A phenylalanine on a helix, with a lysine about one turn away on either side, marks the binding site on this ADP-ribose pyrophosphatase from Planctomycetota. Its designed partner is a 67-residue minibinder. All structures and binding effects here are model predictions, and experiments might show something different.

The target's sequence is: MGYTYEYPRPAVCVDCVVFGLPETDTSRPPASPDVLLIQRGRPPFAGMWALPGGFVDIDEPLEAAAARELEEETGIRGAALEVAGVYGAPGRDPRGRTISIVYRALVWKSAHSPQGGDDAAKAQWFSLSALPPMAFDHNQIVKEITENLRRDIRTRPFGRELLPDSFTISELRRVYEIMLGCPVSARKLQSFLLKVGVIEPAEQAHSAPVETPTLGRRRKLFRFCSAVYEELARSGFTPEAFAGM

The starting binder's sequence is: SSLDDFTPEELARIRELLRERGYDNPEAEFAAPDEDFSGDDAEAASGPLSPADYKLLWRLFYAIFYA

This is the structural model for those sequences.
């Protein structure tokens, strides 16, 4: 049984542009991130590649729908999803009028296996330079969301979701080298980010016992200053703004 | 050529902000080889910056490490 409404309305769906970083790649320059696609099993566009996604359930918040569809179709859990665009051209979906709320995430490829026991061709990483023909308007979506990501790395800090709460400068540098596609000086990165207040020592203040020589050589740990990071990352579309939708 | 994306006013503001944060000669320090940086100087923290000033300094960071 359907719903009856006073006015016609579009259906709402979500789609996820998930960028996978090559954690184990030591190439110079590092390989750029790949994007995660699924192969459609049903019309329209049966057999074509598409972004993970689907319709939002009537009582479901948008971010919950994005996380659910991503896990169901690819097995990925716990990705930090950020609203990255809205796509509602009237003819984008041959099934009827739809609006897609598009989410973006950065993940390590090595931490996620898209083969969660489903059909062999269900989910796969693709190079951004060799994308297949895709269903719906998804080629356009990937192109535009990738361009937006590249702009974001030029204007704000990035990568917190790829790092533990406390991290070494080597771990931070690796994220920056992959995303920027060039070598990054660890010492310049550390000095700059500390002096402008984007990172801070993540103190061994918890003073956990360590089985190390008593000499002063030890891991230096850092963390992002949350207030600074969040202010700089604010785009006008925050997860909290969409959590109740 | 990366610095060409900044106006003269933006460059003046960047120099002011960096000097407040302990870069006595920002142009020389950013051009210097890696062996000239000291991790010890990196521990000094200044007070908060405005969001616009942070974004301006972040744009500079990208310019000096991407080129």
């Amino acid at each position: 049984m359907g719903y009856t409404y006073e006015y016609p309305r579009p259906a709402v769906c979500v789609d996820c542009v998930v960028f996978g970083l090559p954690e184990t790649d030591t190439s110079r320059p590092p390989a750029s991130p790949d994007v995660l696609l699924i192969q459609r099993g049903r019309p329209p566009f049966a057999g074509m590649w598409a972004l993970p996604g689907g319709f939002v359930d009537i009582d479901e918040p948008l971010e919950a729908a994005a996380a659910r569809e991503l896990e169901e179709e690819t097995g990925i859990r716990g990705a930090a999803l950020e609203v990255a665009g809205v796509y509602g051209a009237p003819g984008r979906d041959p099934r009827g009028r739809t609006i897609s709320i598009v989410y973006r995430a950065l993940v390590w490829k090595s931490a996620h296996s898209p083969q969660g026991g489903d059909d062999a061709a269900k989910a796969q990483w693709f190079s951004l330079s060799a994308l297949p023909p895709m269903a719906f308007d998804h080629n356009q979506i990937v192109k535009e969301i990738t361009e937006n990501l590249r702009r974001d790395i030029r204007t704000r800090p990035f990568g917190r979701e790829l790092l533990p709460d406390s991290f070494t400068i080597s771990e931070l540098r690796r994220v920056y080298e992959i995303m920027l596609g060039c070598p990054v000086s660890a010492r310049k990165l550390q000095s700059f980010l500390l002096k402008v207040g984007v990172i801070e020592p993540a103190e061994q203040a918890h003073s956990a016992p360590v089985e190390t020589p008593t000499l002063g050589r030890r891991r230096k740990l850092f963390r992002f200053c949350s207030a600074v990071y969040e202010e700089l990352a604010r785009s006008g579309f925050t997860p909290e703004a969409f959590a109740g939708m | 050529s990366s610095l060409d994306d900044f106006t003269p006013e933006e460059l003046a503001r960047i120099r002011e902000l960096l000097r407040e944060r302990g870069y006595d000669n920002p142009e020389a320090e950013f051009a210097a080889p890696d062996e000239d940086f000291s991790g010890d100087d990196a521990e000094a923290a200044s007070g908060p910056l405005s969001p616009a000033d942070y974004k301006l300094l972040w744009r500079l960071f990208y310019a000096i490490f991407y080129a």

That phenylalanine is the target's Phe192, between Lys188 and Lys195. Every residue numbered above 150 belongs to the target, and all others to the binder. Each mutant is built from and compared with the incumbent, the best design so far.

What do Leu18 to Phe, Ala42 to Asp and Tyr66 to Phe do to the strength of the complex? Leu18 has no stable contact, Ala42 rests on the target's Leu194, and Tyr66 lies against Leu180 and Cys182.

They are predicted to strengthen it, and all three are carried forward. Phe18 reaches Phe192, Asp42 only grazes Leu194, and Phe66 keeps Leu180, while Ala45 gains a backbone hydrogen bond with Leu194. The new aromatic contact plausibly helps, though no substitution is tested alone.

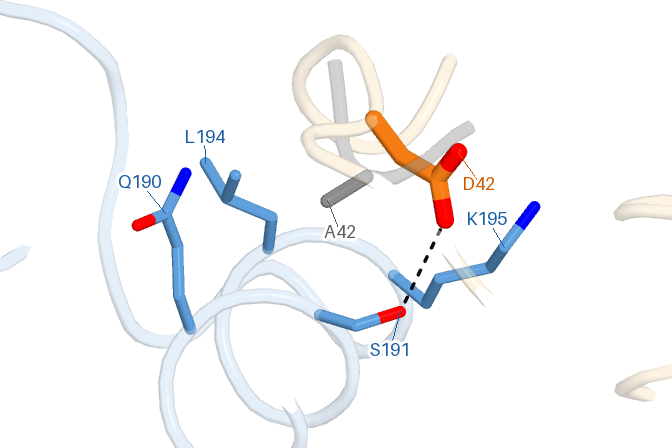
Ala42 to Asp near target Gln190, Ser191, Leu194 and Lys195, with the old side chain gray, the new one orange and target residues blue. Here and below, any dashes link polar atoms that lie close in one sampled model; some don't hold up in repeat predictions, and the text doesn't count them.

Can I order Phe30 to Gln with Asp42 to Glu without worrying about losing binding? Phe30 sits against the target's Lys188, Ser191 and Phe192, and its backbone hydrogen-bonds to Lys188. Asp42 brushes Leu194.

No, predicted binding drops. Neither new residue holds a contact, the binder shifts, and Phe18 leaves Phe192. A polar amide probably replaces the ring's packing poorly, although Glu42 may contribute.

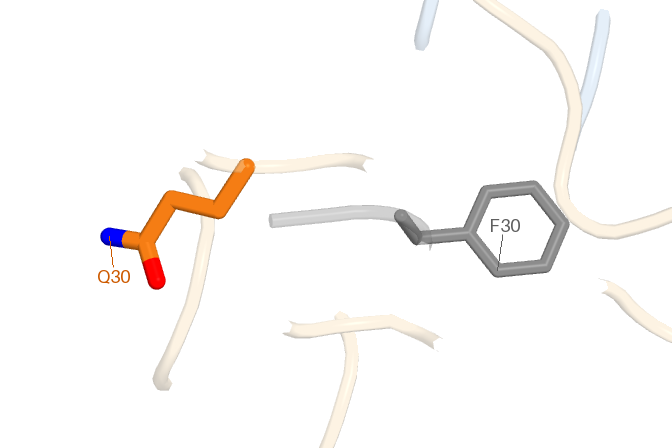
Phe30 to Gln, with the incumbent overlaid on the mutant's pose.

Where does a mutant with Phe30 to Leu and Asp34 to Asn land relative to the incumbent? Phe30 covers the same patch, and Asp34, in a loop, hydrogen-bonds to the target's Ser185.

Far below it, with no reliable binding arrangement predicted. Both substitutions look conservative, but one removes a flat ring and the other a negative charge near Lys188. Either loss could matter.

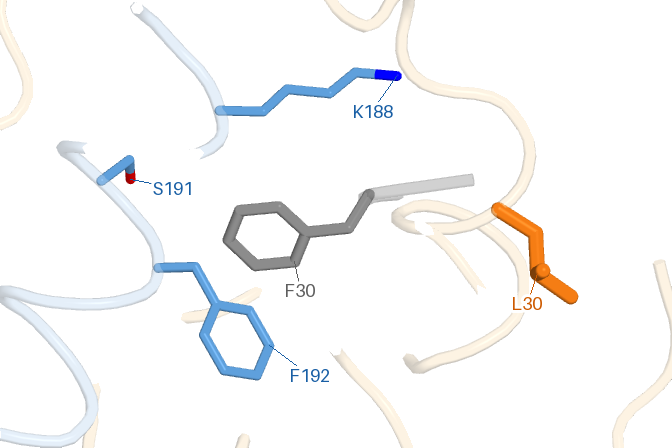
Phe30 to Leu, overlaid on the incumbent's pose beside target Lys188, Ser191 and Phe192.

How do Ser1 to Gln, Tyr23 to Glu and Gly39 to Glu affect the complex? Of these loop residues, only Tyr23 steadily touches the target, hydrogen-bonding to Ser191 and leaning on Lys195.

They greatly weaken predicted binding, and the binder cannot be placed with confidence. Glutamate may pack poorly along the lysine's hydrocarbon stem, or the loop may need the flexibility of Gly39.

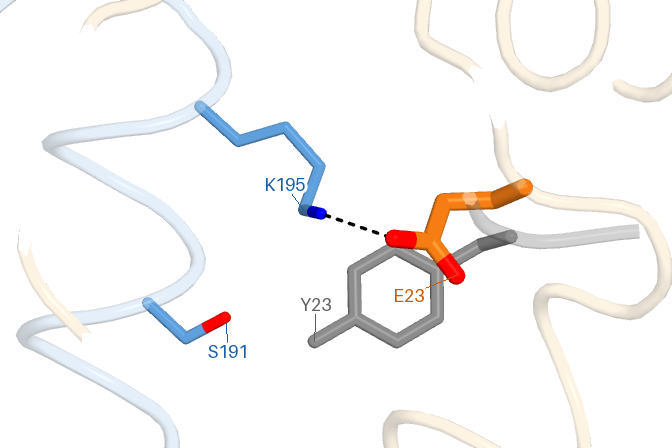
Tyr23 to Glu beside target Ser191 and Lys195.

Is it safe to order Glu43 to Ile, Leu49 to Lys and Phe65 to Val? Glu43 and Leu49 skim the target's Leu194 and Val196, respectively. Phe65, on the third helix, contacts Val184, Lys188, Leu189 and Phe192.

No, binding is expected to fall sharply, and no dependable pose emerges. Valine is probably too short to fill the ring's place, though a charge beside nonpolar Val196 could also hurt.

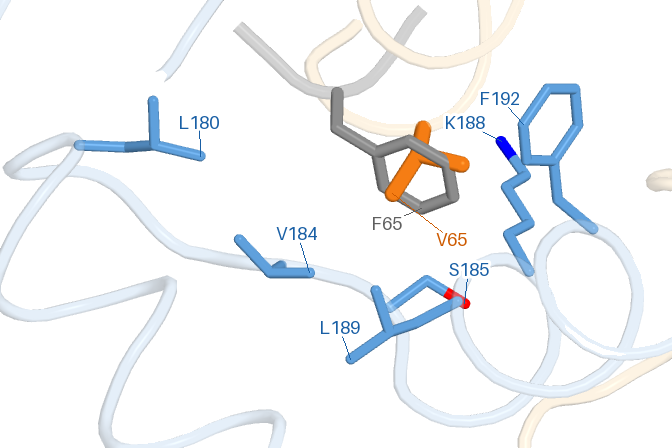
Phe65 to Val among target Leu180, Val184, Ser185, Lys188, Leu189 and Phe192.

Where does Leu60 to Met land? The leucine, on the third helix, touches the target's Phe192.

Above the incumbent in predicted binding, so Met60 is kept. The methionine itself has no lasting target contact, but Asp34 gains a salt bridge with Lys188, Leu49 settles on Val196 and Pro51 on Leu232, while a few other contacts lapse. The benefit may be indirect, since the contacts at position 60 do not explain it.

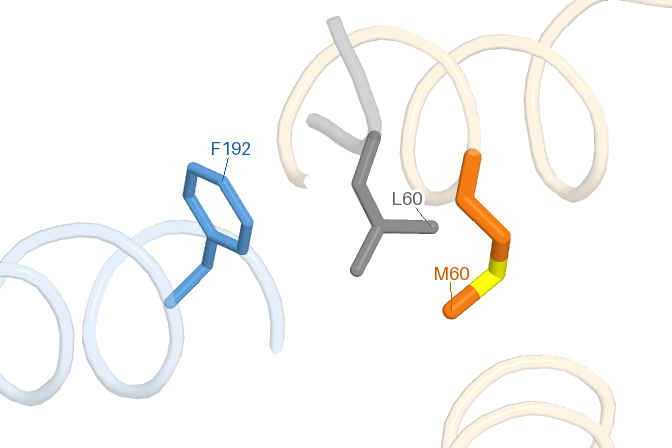
Leu60 to Met beside target Phe192.

What do Arg21 to Glu and Tyr54 to Asp do to binding? Arg21 hydrogen-bonds with and lies along the target's Lys195. Tyr54 nestles among Thr155, Arg156, Pro157, Phe192, Val196, Val198 and Leu232.

They weaken it severely in the prediction, leaving no trustworthy pose. Aspartate probably fits badly as a small, charged group in a largely nonpolar pocket, and the charge reversal at position 21 may add to the cost.

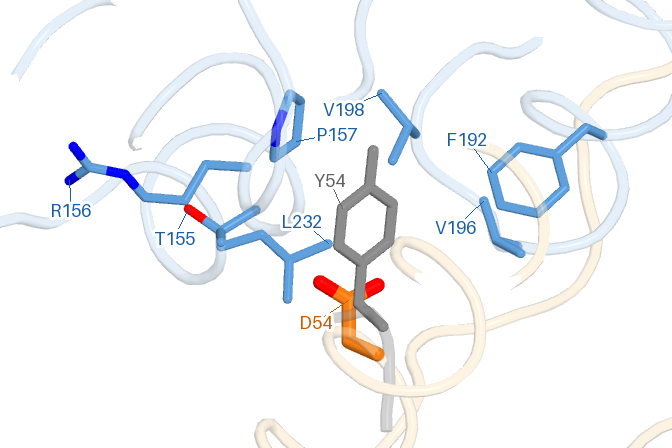
Tyr54 to Asp, overlaid on the incumbent's pose among target residues including Pro157, Phe192, Val196 and Leu232.

Can I order Lys55 to His without losing binding? Lys55, on the third helix, rests against the target's Thr155.

Yes, predicted binding holds about steady, though without a clear gain the incumbent keeps Lys55. Histidine also touches Thr155, and Tyr62 picks up a hydrogen bond to Arg154. This contact apparently does not require lysine's length or full charge.

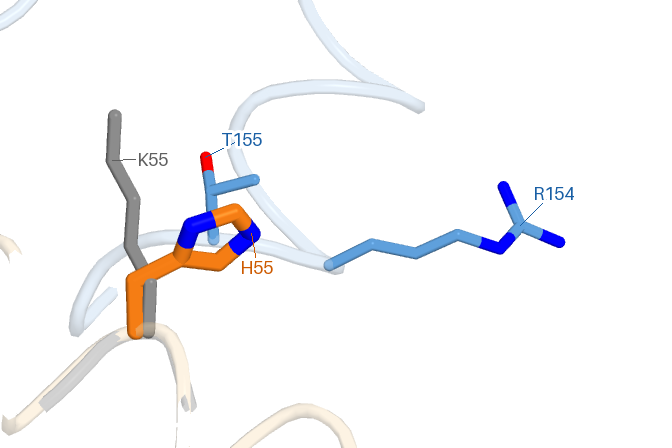
Lys55 to His beside target Arg154 and Thr155.

How does Asp34 to Pro compare with the incumbent? Asp34 forms a salt bridge with the target's Lys188 and hydrogen-bonds to Ser185 and, through its backbone, Arg187.

It lands below it in modelled binding. Proline merely brushes Ser185, and nearby Phe37 loses its backbone hydrogen bond to Arg187. The likely cause is the missing carboxylate, perhaps compounded by proline's restriction of the loop.

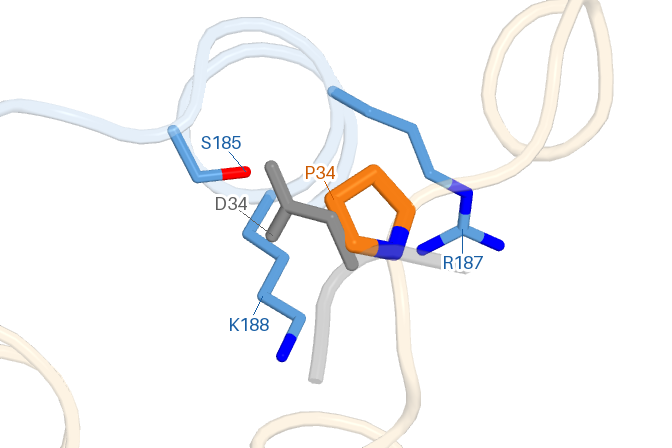
Asp34 to Pro beside target Ser185, Arg187 and Lys188.

What happens to the complex with Asp41 to Asn, Phe61 to Ile and Phe66 to Ile? Asp41 forms a salt bridge with the target's Lys220. Phe61 contacts Lys188, Leu189 and Phe192, and Phe66 contacts Leu180, Cys182 and Val184.

It is predicted to be much weaker, with no convincing placement of the binder. Isoleucine is hydrophobic, but its branched shape may not cover what the rings do. That effect cannot be separated from the lost charge.

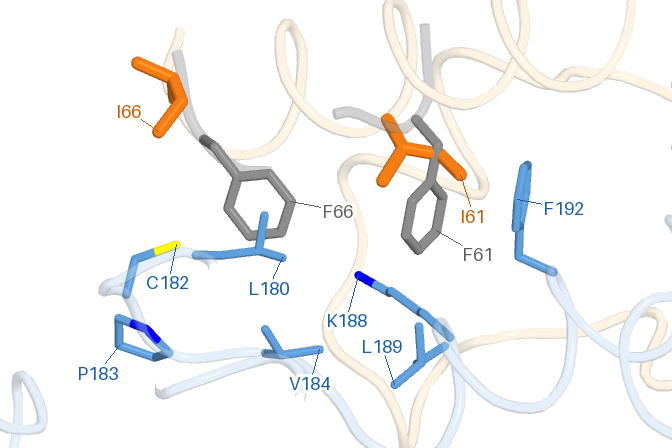
Phe61 to Ile and Phe66 to Ile, overlaid on the incumbent's pose near target residues including Leu180, Cys182, Leu189 and Phe192.

Can I safely order Tyr23 to Phe, Glu35 to Asp and Ser50 to Lys? Tyr23 hydrogen-bonds to the target's Ser191 and the backbone of Phe192, and lies against Lys195. Glu35 and Ser50 just reach Arg187 and Leu232, respectively.

No, computed binding drops steeply. Phe23 retains only Lys195, Asp35 and Lys50 make no steady contact, and Asp41 loses its salt bridge with Lys220. These changes do not reveal which substitution, or which combination, makes the drop so large.

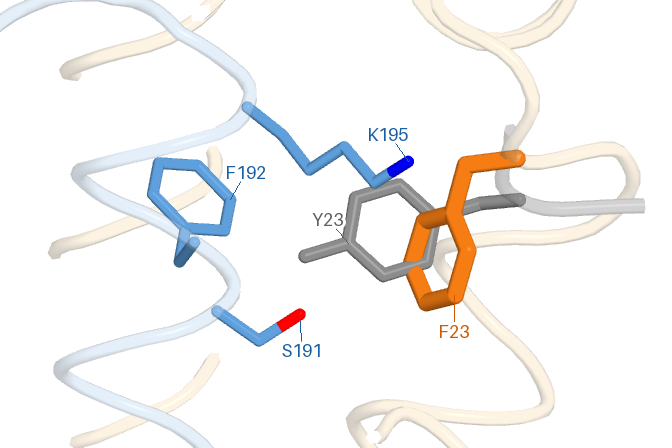
Tyr23 to Phe beside target Ser191, Phe192 and Lys195.

Where does Leu57 to Phe with Tyr62 to Glu land? Both sit on the third helix, Leu57 against the target's Phe192 and Tyr62 against Arg154 and Leu180.

Far below the incumbent in the prediction. Phe57 adds Val196 and Glu62 forms a salt bridge with Arg154, but position 62 loses Leu180, Phe18 loses Phe192, and Trp58 loses a hydrogen bond to the backbone of Ile153. The larger residue at 57 may crowd its neighbours, and the ion pair may not repay tyrosine's lost packing.

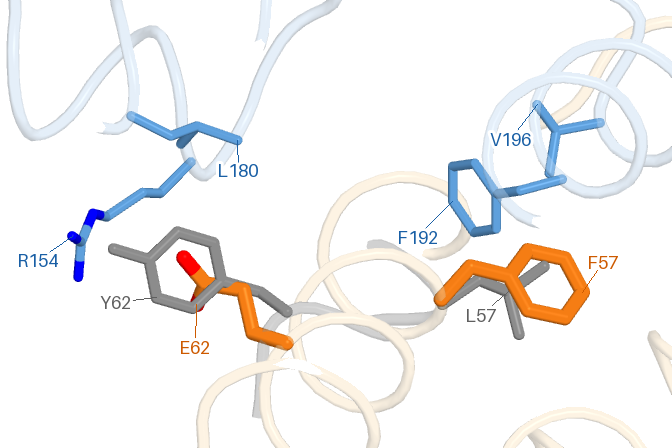
Leu57 to Phe and Tyr62 to Glu with target Arg154, Leu180, Phe192 and Val196.

What does Tyr54 to Ala do to the strength of the complex? The tyrosine spans the target's pocket from Thr155 and Pro157 to Val196 and Leu232.

It weakens the modelled complex greatly. Alanine reaches only Leu232, and nearby Pro51 and Lys55 also lose contacts. This lone substitution isolates the importance of Tyr54, most likely as a large side chain that fills the pocket.

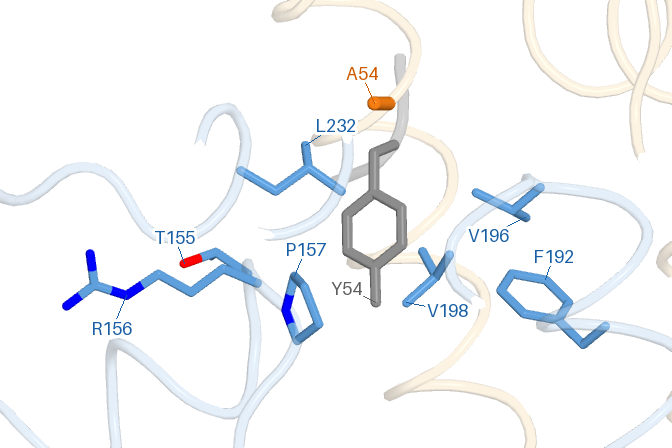
Tyr54 to Ala among target Thr155, Arg156, Pro157, Phe192, Val196, Val198 and Leu232.

Can I order Tyr23 to Met with Ala67 to Asn without risking binding? Tyr23 still engages the target's Ser191, Phe192 and Lys195, while the terminal Ala67 has no regular partner.

Yes, binding is predicted to improve, and both substitutions join the incumbent. Met23 keeps Lys195 without the hydrogen bonds, and Asn67 stays free of the target. Phe18 gains Lys195, Phe30 regains Phe192, and Tyr62 hydrogen-bonds to Arg154. Flexible methionine may let neighbouring rings settle, although Asn67 could contribute. The Tyr23 hydrogen bonds thus appear dispensable, so their loss alone is an unlikely explanation for the Phe23 mutant.

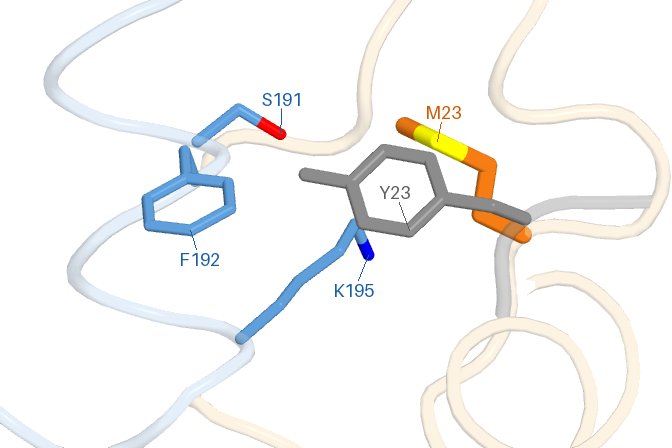
Tyr23 to Met beside target Ser191, Phe192 and Lys195.

Where does Phe61 to Glu stand against the incumbent? The ring projects from the third helix onto the target's Lys188, Leu189 and Phe192.

Far below it, with no credible bound structure computed. Even with Lys188 close by, burying a carboxylate against leucine and phenylalanine probably costs too much, on top of the lost ring.

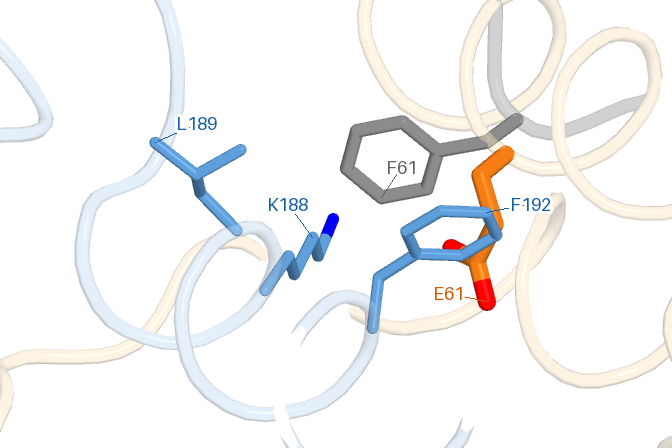
Phe61 to Glu, overlaid on the incumbent's pose beside target Lys188, Leu189 and Phe192.

What do Ser50 to Pro and Tyr62 to Glu do to the complex? Ser50 grazes the target's Leu232, while Tyr62 hydrogen-bonds to Arg154 and rests on both it and Leu180.

They are predicted to weaken it. Pro50 holds no contact, and its neighbours Leu49 and Pro51 lose theirs. Glu62 again pairs with Arg154 and gives up Leu180. Both Glu62 mutants suggest that this is a poor trade, though neither tests it alone.

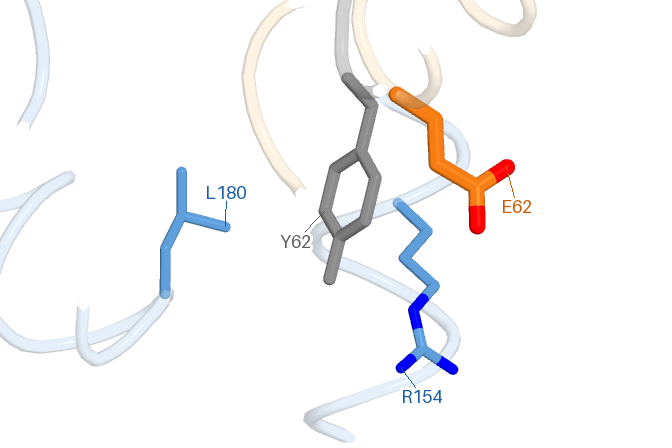
Tyr62 to Glu beside target Arg154 and Leu180.

The best design overall carries Leu18 to Phe, Tyr23 to Met, Ala42 to Asp, Leu60 to Met, Tyr66 to Phe and Ala67 to Asn. Its predicted binding is far better than the starting binder's, and its interface is confidently modelled.

Its sequence is: SSLDDFTPEELARIRELFRERGMDNPEAEFAAPDEDFSGDDDEAASGPLSPADYKLLWRMFYAIFFN

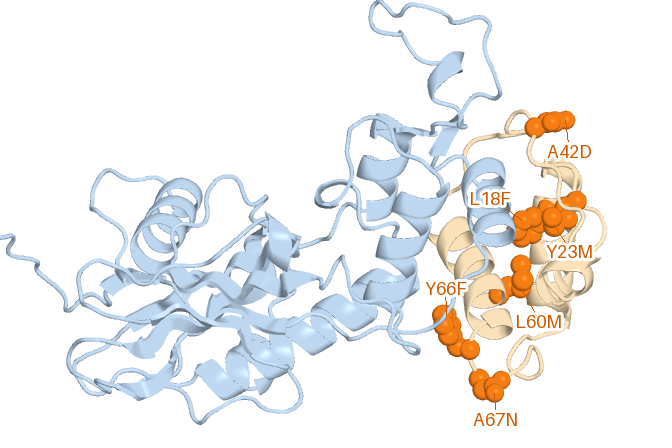
The final complex, with the target pale blue, the binder pale orange and side chains that differ from the start as orange spheres.

The predictions favor a binder that surrounds the target's Phe192 with hydrophobic side chains, here Phe18, Phe30, Leu57, Trp58 and Phe61. They also favor the large ring of Tyr54 in the pocket by Pro157 and Val196, and aromatics at 62, 65 and 66 along the surface from Arg154 to Lys188. Among polar contacts, they favor Asp34 beside Ser185 and Lys188. Single substitutions support Tyr54, Phe61, Asp34 and Met60, while the case for the rest, including Arg21 and Met23 against Lys195, rests on contacts or combined substitutions.

The predictions disfavor shrinking the interface rings, putting carboxylates on nonpolar patches and placing proline at 34. Even beside the target's lysines and arginines, they lean toward keeping a well-packed ring over exchanging it for a complementary charge.